# Reshaping a minibinder against a Flavobacteriaceae esterase

The target is an esterase from Flavobacteriaceae: MSIKIAYLHGLESNNTGKKNDWLRTVATVYDPLIDYKEENIYTKLKTEIEEFQPELIIGSSMGGYFAYHIAKELNISALLFNPALHSRTFEPDMTGLIHSENDPSIQIIVGENDNVIEPRKTIEIIENKPNIKLTTYDHEHRTPYDVFKKETEKLLN

The starting binder, our first template, is: MKELKITIIKEEDVVRIEFKKGNIIISLFLSEKGYGLQQRPENSKSSKTEQYDSEEAMKELYKKLMQ

The two are predicted to dock like this:
Amino acid sequence: MSIKIAYLHGLESNNTGKKNDWLRTVATVYDPLIDYKEENIYTKLKTEIEEFQPELIIGSSMGGYFAYHIAKELNISALLFNPALHSRTFEPDMTGLIHSENDPSIQIIVGENDNVIEPRKTIEIIENKPNIKLTTYDHEHRTPYDVFKKETEKLLN
Amino acid sequence: MKELKITIIKEEDVVRIEFKKGNIIISLFLSEKGYGLQQRPENSKSSKTEQYDSEEAMKELYKKLMQ
Repeated sequence: MSIKIAYLHGLESNNTGKKNDWLRTVATVYDPLIDYKEENIYTKLKTEIEEFQPELIIGSSMGGYFAYHIAKELNISALLFNPALHSRTFEPDMTGLIHSENDPSIQIIVGENDNVIEPRKTIEIIENKPNIKLTTYDHEHRTPYDVFKKETEKLLN
Repeated sequence: MKELKITIIKEEDVVRIEFKKGNIIISLFLSEKGYGLQQRPENSKSSKTEQYDSEEAMKELYKKLMQ
């Protein structure tokens, strides 16, 4: 039976496109259109993801920030692309966030040339967390389709 | 005899086949690795579109086409 994946887009993005379409060929996907400026958005997404019961949470940029915290709270594996862990142009309503001692498997993919979320600061934040593996690619803030597909496929087996 | 308007979109290594029945859009996504079926309301931004596994997708597609 197909694996369940939740996929959270970034702040200025949406839930359509080639990455979403490809995911539907290899998984059952929950990829909501997210208004990060909505009141109680963290609690809303956490609740919906918990009901969906994914085996993997994928997030890009702002979606990576949410995926990071939700994955820890629900103890679900995560794959994060250029996650906005240390820098955000907008601070969403994180009401309902509970700091957890869970250490799920988390993979972070950063672009060396990302001018939006500085990759060196991301490396610094996670370098002492053994449950987190970081991989660097020669790309910018937007993750190339081929990188997205390759890193996701590594986790589907 | 019924005619069905089908839109076929290819991007990268994925083929998306869409058709509309009433106000519901049905999309089949095909790749080298597998396929999935999605149903969504037309003009919907809904995050609650149900997905099917490959066997269920083919059965649902057949069922929708025969209606």

All structures and changes in binding described here are computed predictions, not laboratory measurements.

## The first hairpin and the central strands

Round 1 makes the binder substitutions Val14→Ile + Lys45→Ile. Val14 rests against the target's Asp21 and Trp22, while Lys45 grazes its Leu33. Predicted binding is about the same, and the template stays. Ile14 additionally reaches target Lys18 and Tyr145, and Ile45 settles against Leu33, but binder Gln51 leaves target Val29.

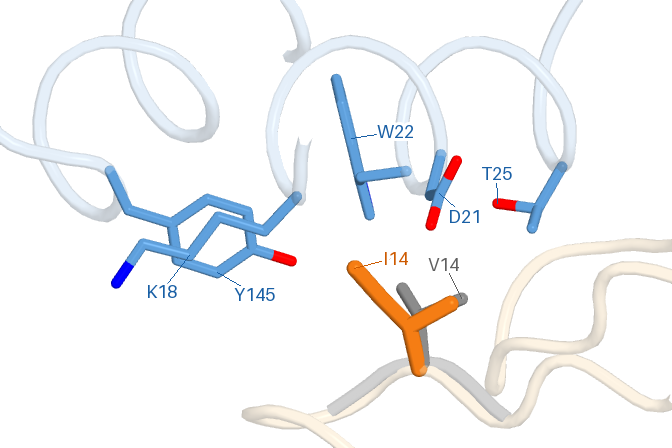
Val14→Ile, with the old side chain in gray, the new one in orange, and target Lys18, Asp21, Trp22, Thr25 and Tyr145 in blue. In every panel, a dashed line is a polar contact in that particular model; the text follows the consensus of the predictions, so the two can differ.

Round 2 tries Leu30→Ile in the binder's third strand, where leucine only brushes target Thr25. The modelled interface improves, and this becomes the template. Ile30 is just as peripheral, but binder Lys48 gains target Tyr30 while binder Gln38 eases off target Arg24. Beta-branched side chains suit strands, so isoleucine may help by steadying the sheet.

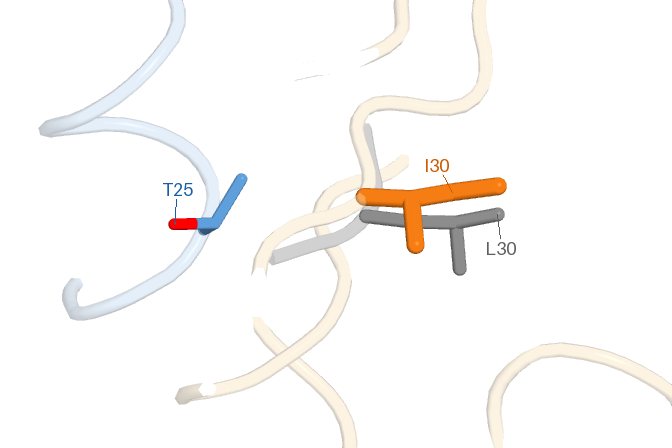
Leu30→Ile beside target Thr25.

Round 3 pairs Glu12→Asp + Val14→Arg. Glu12 forms a salt bridge with target Lys18 and touches target Tyr145; Val14 lies on the target's Asp21 and Trp22. The variant comes out far behind in the prediction. It cannot be placed reliably, so its contacts are unknown. Aspartate may fall short of the lysine, or arginine may fit poorly in valine's space.

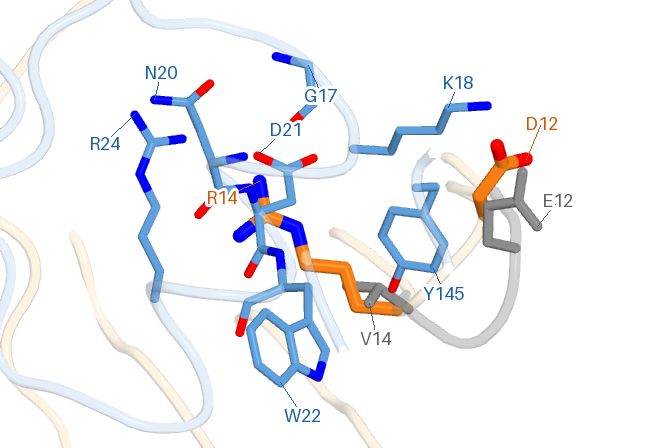
Glu12→Asp + Val14→Arg laid onto the earlier design's pose, near target Lys18, Asp21, Trp22 and Tyr145.

## The loops on either side

Round 4 tests Gly36→Ser + Ser47→His. Gly36 skims the target's Arg24 and Thr25, and Ser47 shares a backbone hydrogen bond with target Asp31. The pair is expected to reduce affinity sharply. Ser36 bonds to the Arg24 backbone, but His47 leans on target Pro32 without the Asp31 bond, and binder Lys48 loses target Tyr30. The larger ring may displace the loop.

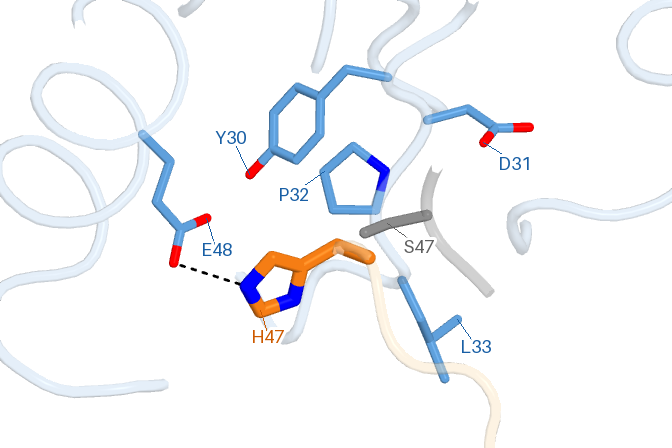
Ser47→His near target Tyr30, Asp31, Pro32 and Leu33.

Round 5 makes one substitution, Asp13→Gln. The aspartate touches and hydrogen-bonds to target Tyr145 and forms a salt bridge with target Lys149. Predicted binding is much weaker. Gln13 manages a hydrogen bond to Lys149 but loses both the charge pairing and the tyrosine. A short, negative side chain seems able to serve both partners in a way that a longer, neutral one cannot.

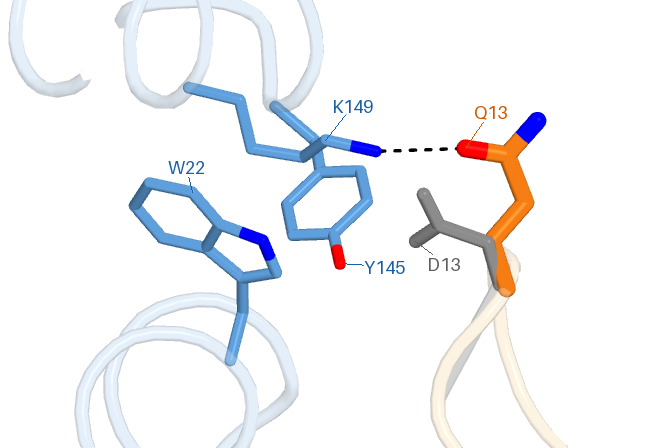
Asp13→Gln with target Trp22, Tyr145 and Lys149.

Round 6 combines Val14→Tyr + Gln38→Val. Val14 contacts the target's Asp21 and Trp22, while Gln38 hardly reaches its Arg24. The modelled interface deteriorates badly. Tyr14 adds contact with target Lys18 and a hydrogen bond to Asp21, but binder Glu12 loses its hold on target Lys18 and Tyr145. The ring probably gains its contacts at this neighbor's expense.

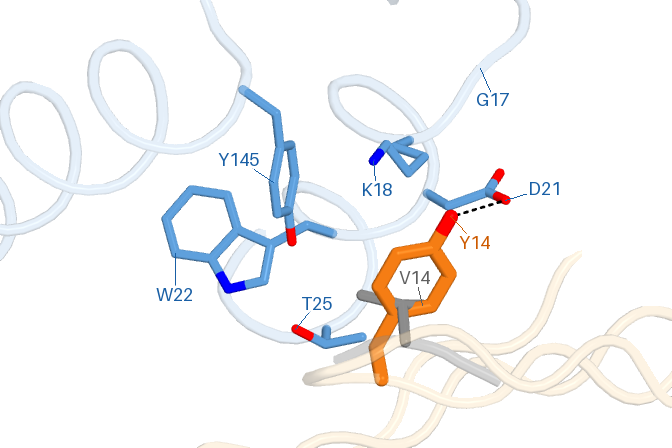
Val14→Tyr among target Lys18, Asp21, Trp22 and Tyr145.

## The fifth strand

Round 7 introduces Ser47→Gly + Thr49→Ser. These binder residues bond backbone to backbone with the target's Asp31 and Val29, respectively, and Thr49 also touches its Arg24. Predicted affinity is essentially unchanged, so the template is kept. All these contacts survive, plausibly because main-chain bonds do not need the atoms removed.

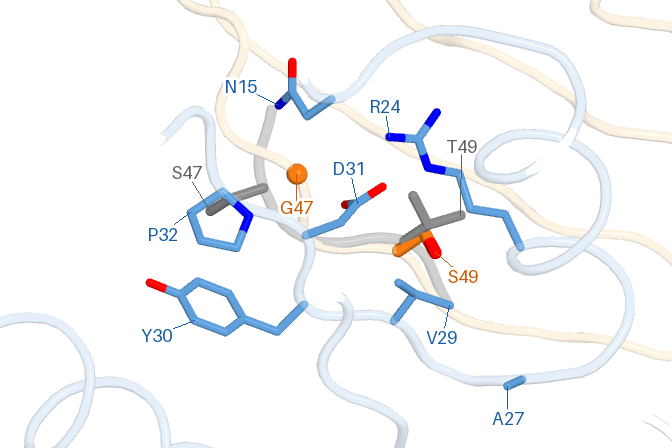
Ser47→Gly + Thr49→Ser alongside target Arg24, Val29 and Asp31.

Round 8 tries Thr49→Ser + Glu50→Thr. Thr49 holds the target's Arg24 and Val29, while Glu50 just brushes its Thr28. The variant comes out far ahead in the prediction and becomes the template. Ser49 keeps its contacts and Thr50 stays marginal, but binder Gln51 gains a backbone hydrogen bond to Thr28, and binder Lys48 moves from target Tyr30 to target Phe52. Strand-favoring threonine at position 50 may extend the pairing between the proteins, though neither substitution is tested alone.

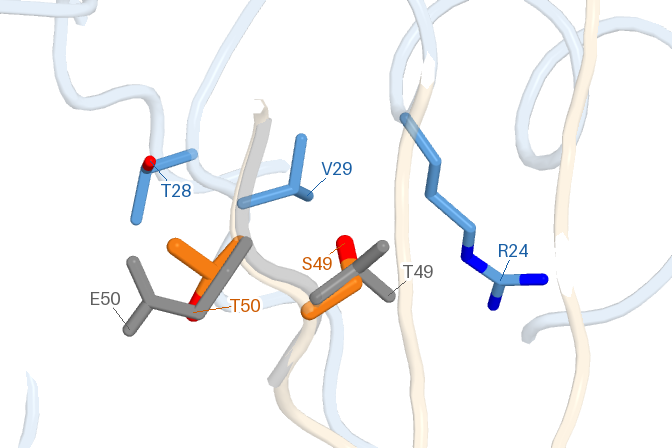
Thr49→Ser + Glu50→Thr opposite target Arg24, Thr28 and Val29.

## The sheet facing the target helix

Round 9 makes Ile30→Leu + Gln38→Arg, at binder positions that lightly touch the target's Thr25 and Arg24, respectively. This is predicted to destabilize the complex severely. Arg38 puts a positive charge near Arg24, and binder Ser46 loses a backbone hydrogen bond to target Asn15. Repulsion likely adds to the cost of undoing round 2.

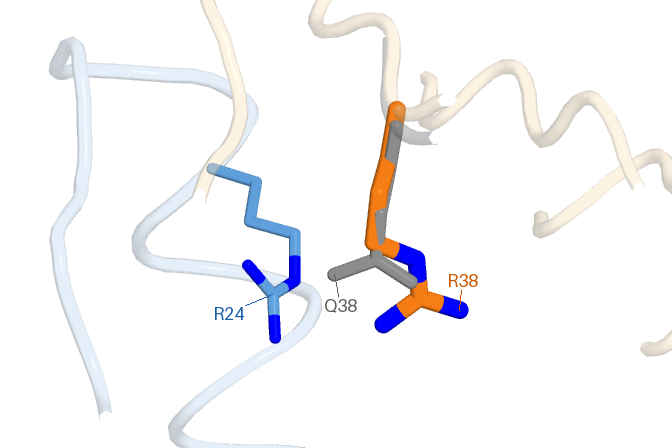
Gln38→Arg next to target Arg24.

Round 10 tests Gly34→Asn + Ser47→Phe. Gly34 grazes target Thr25; Ser47 now nestles against the target's Tyr30 and Pro32 while bonding to its Asp31. Predicted binding is far weaker. Asn34 meets target Thr25 and Val26, but binder Tyr35 loses its backbone bond to the former and binder Lys33 its contact with the latter. Phe47 gives up the Asp31 bond. Added bulk at either site may hold the backbones apart.

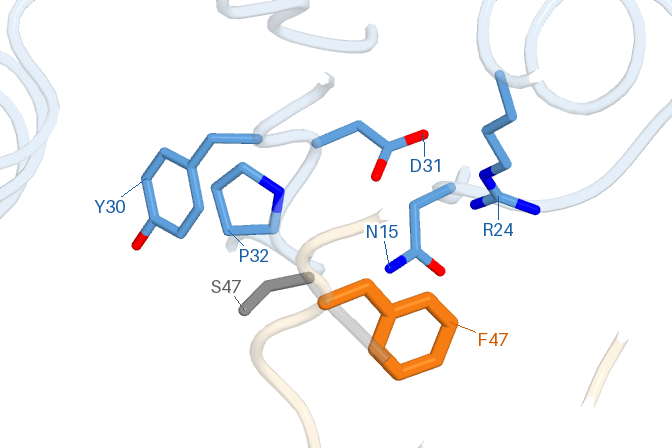
Ser47→Phe near target Tyr30, Asp31 and Pro32.

Round 11 changes only Phe29→Leu, where the binder's ring lies against the target's Asp21 and Arg24. The substitution is expected to reduce affinity. Leucine keeps both partners, but binder Glu11 leaves target Lys18 and nears Asp21, while binder Arg16 approaches Arg24. The broader ring may maintain a spacing that limits these like-charge encounters.

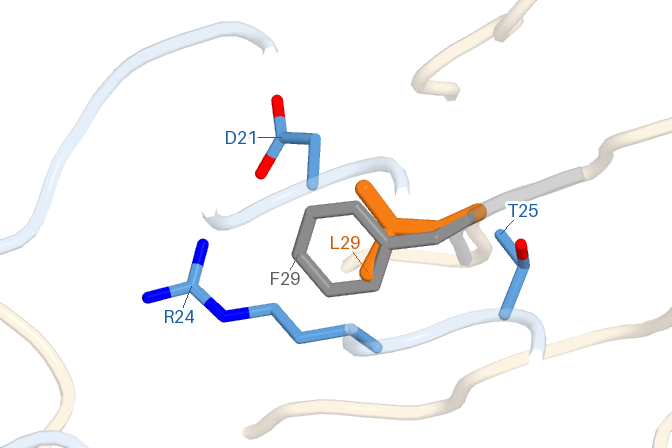
Phe29→Leu against target Asp21, Arg24 and Thr25.

## The sheet's edge and its neighbors

Round 12 brings Ser46→Gly + Tyr52→Met. Ser46 bonds through its backbone to target Asn15, and Tyr52 has no lasting target contact. The variant comes out ahead in the prediction and is the new template. Gly46 keeps the bond and Met52 remains unengaged. Elsewhere, binder Val14 gains contact with target Lys18 and binder Arg16 with target Asp21, although binder Glu11 nears that same acid. The contacts at the substituted positions do not explain the gain.

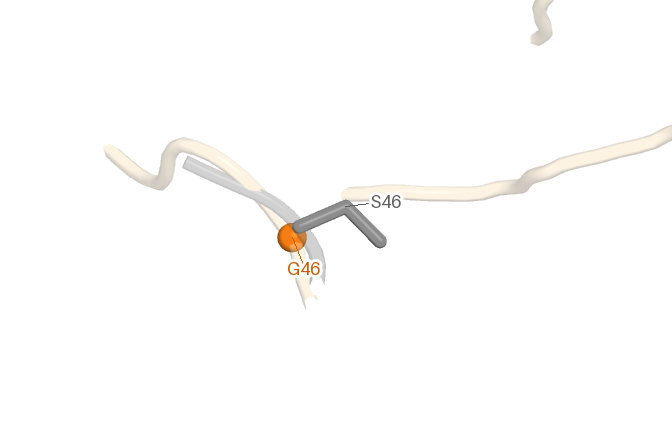
Ser46→Gly, with no target residue close enough to draw.

Round 13 pairs Ser47→Gly + Gln51→Arg. Ser47 contacts the target's Tyr30, Asp31 and Pro32; Gln51 touches its Ser2, Val26 and Ala27 and makes a backbone bond to its Thr28. The prediction is about level, and the template stands. Arg51 adds a hydrogen bond to the backbone of target Thr25, while Gly47 retains only the Asp31 bond. Gain and loss may cancel, or both may matter little.

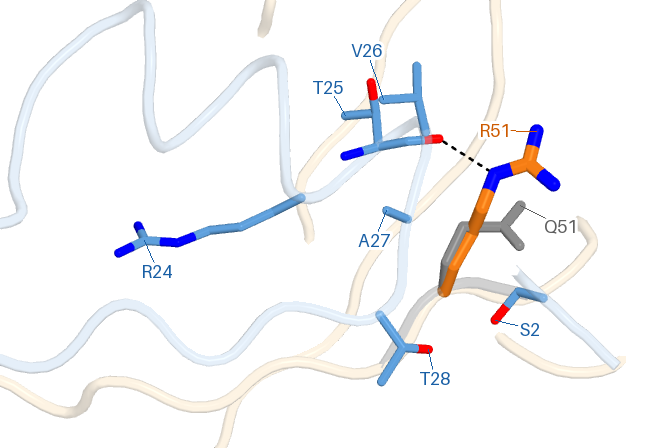
Gln51→Arg with target Ser2 and the stretch from Arg24 to Thr28.

Round 14 tries Ser27→Ala + Gln51→Arg. Binder Ser27 has no steady partner, and Gln51 sits by the target's Ser2 and Val26 to Thr28. Expected affinity hardly moves, so neither substitution is kept. Arg51 bonds to the backbones of target Thr25 and Val26, but binder Tyr35 loses its own bond to Thr25. Arginine appears tolerated here without offering a net benefit.

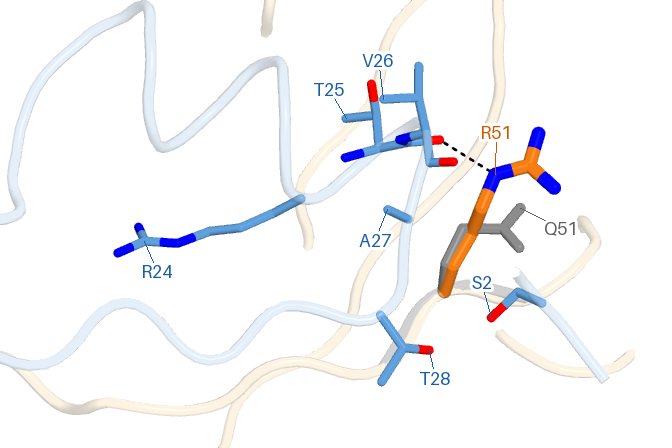
Gln51→Arg beside target Ser2, Thr25, Val26, Ala27 and Thr28.

Round 15 makes Ser49→Ile + Gln51→Met. Ser49 touches target Arg24 and pairs with the backbone of target Val29, while Gln51 bonds to target Thr28. The modelled interface deteriorates greatly. Both backbone bonds disappear, leaving Ile49 scarcely in contact and Met51 resting only on Thr28. Since serine and threonine both support pairing at position 49, the larger, nonpolar isoleucine may pry the strands apart, though methionine could contribute.

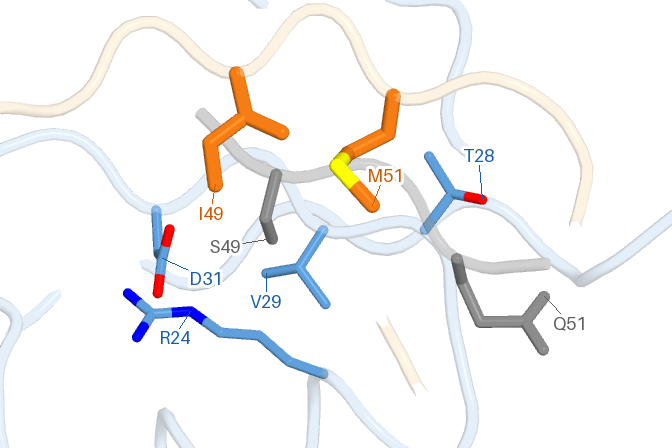
Ser49→Ile + Gln51→Met, with the old binder laid onto the new pose, near target Arg24, Thr28, Val29 and Asp31.

Round 16 combines Ile30→Val + Gly34→Gln, at binder positions that both skim target Thr25. The pair is predicted to destabilize the complex strongly. Gln34 presses against Thr25, while binder Ser31 loses its hydrogen bond to that residue and binder Lys33 leaves target Val26. As in round 10, a side chain at position 34 may crowd the turn, although valine's share is unresolved.

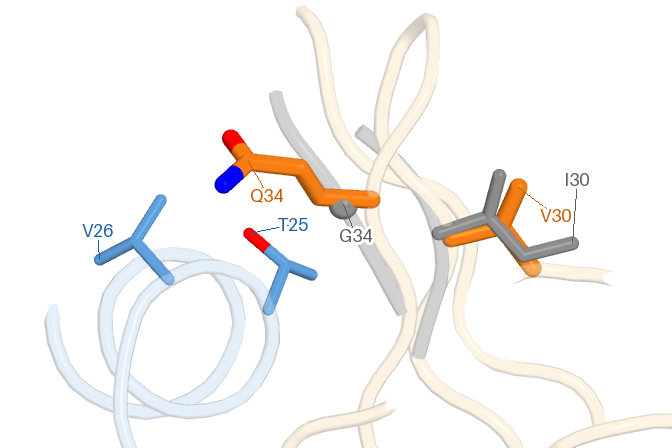
Ile30→Val + Gly34→Gln by target Thr25 and Val26.

Round 17 tests Ser47→Ile + Ser49→Tyr. The serines pair with the backbone at the target's Asp31 and Val29 and touch its Tyr30, Pro32 and Arg24. The variant falls far behind in the prediction. No dependable bound arrangement emerges, so there are no contacts to read. Large side chains may simply prevent the close approach that strand pairing needs.

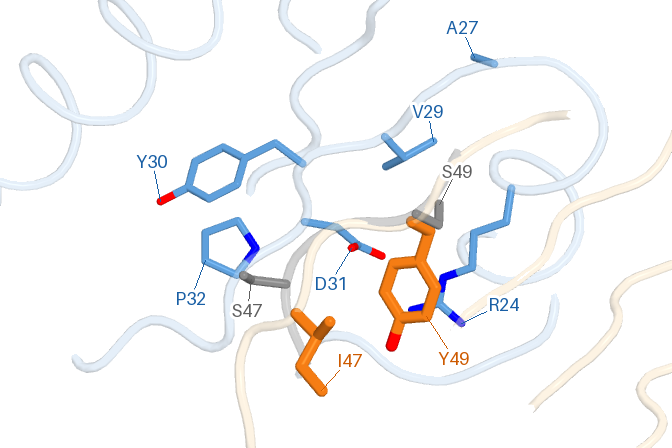
Ser47→Ile + Ser49→Tyr with target Arg24, Val29, Tyr30, Asp31 and Pro32.

Round 18 introduces Ser47→Ala + Lys48→Arg. Ser47 lies along the target's Tyr30, Asp31 and Pro32, and Lys48 shares that tyrosine. Predicted binding is about equal, leaving the template in place. Ala47 preserves the serine's contacts, suggesting that the hydroxyl is dispensable. Arg48 additionally reaches target Phe52, with no evident benefit.

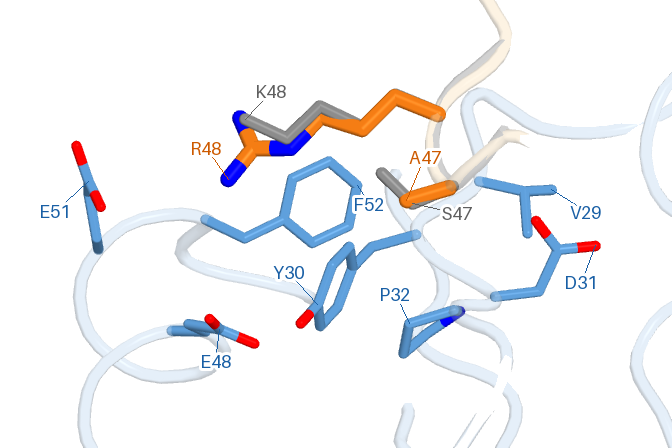
Ser47→Ala + Lys48→Arg near target Tyr30, Asp31, Pro32 and Phe52.

## The whole interface

The best design is the template from round 12: MKELKITIIKEEDVVRIEFKKGNIIISLFISEKGYGLQQRPENSKGSKSTQMDSEEAMKELYKKLMQ

It carries Leu30→Ile + Ser46→Gly + Thr49→Ser + Glu50→Thr + Tyr52→Met. Its interface is confidently modelled, and its predicted binding is far stronger than that of the starting design.

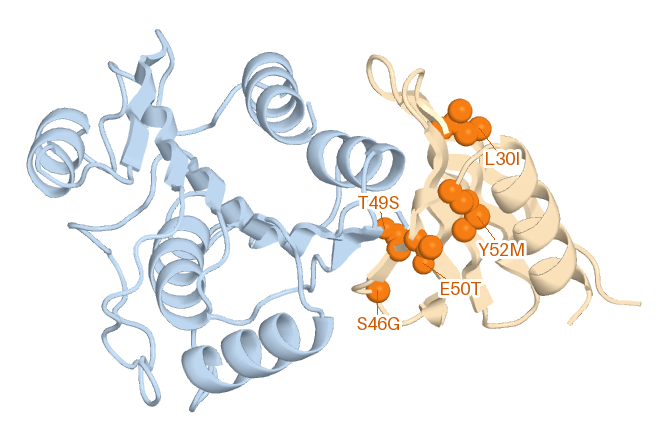
The final complex, with the target in pale blue, the binder in pale orange and the side chains that differ from the start as orange spheres.

The predictions favor a binder that combines charge pairing at the target's helices with backbone pairing along its strand. Acids at binder positions 12 and 13 meet the target's Lys18, Tyr145 and Lys149, with the clearest evidence for Asp13. Binder position 14 suits a compact hydrophobic residue, valine or isoleucine, against target Trp22. Binder Arg16 pairs with target Asp21, and phenylalanine is preferred to leucine at position 29. Binder Ser31 and Tyr35 hydrogen-bond to target Thr25.

Along the sheet's edge, binder positions 47, 49 and 51 make backbone bonds to the target's Asp31, Val29 and Thr28. The predictions favor serine, alanine or glycine at 47, a small polar residue at 49, and glutamine or arginine at 51. Isoleucine at 30, and probably threonine at 50, appear to help while making little target contact themselves.

The same predictions argue against neutralizing binder Asp13 and, less certainly because those substitutions come in pairs, against bulk at binder positions 14, 47 and 49, replacing binder Gly34, or putting a positive charge at position 38 beside target Arg24. In these models, a new side-chain contact seldom repays the loss of an existing salt bridge or backbone hydrogen bond.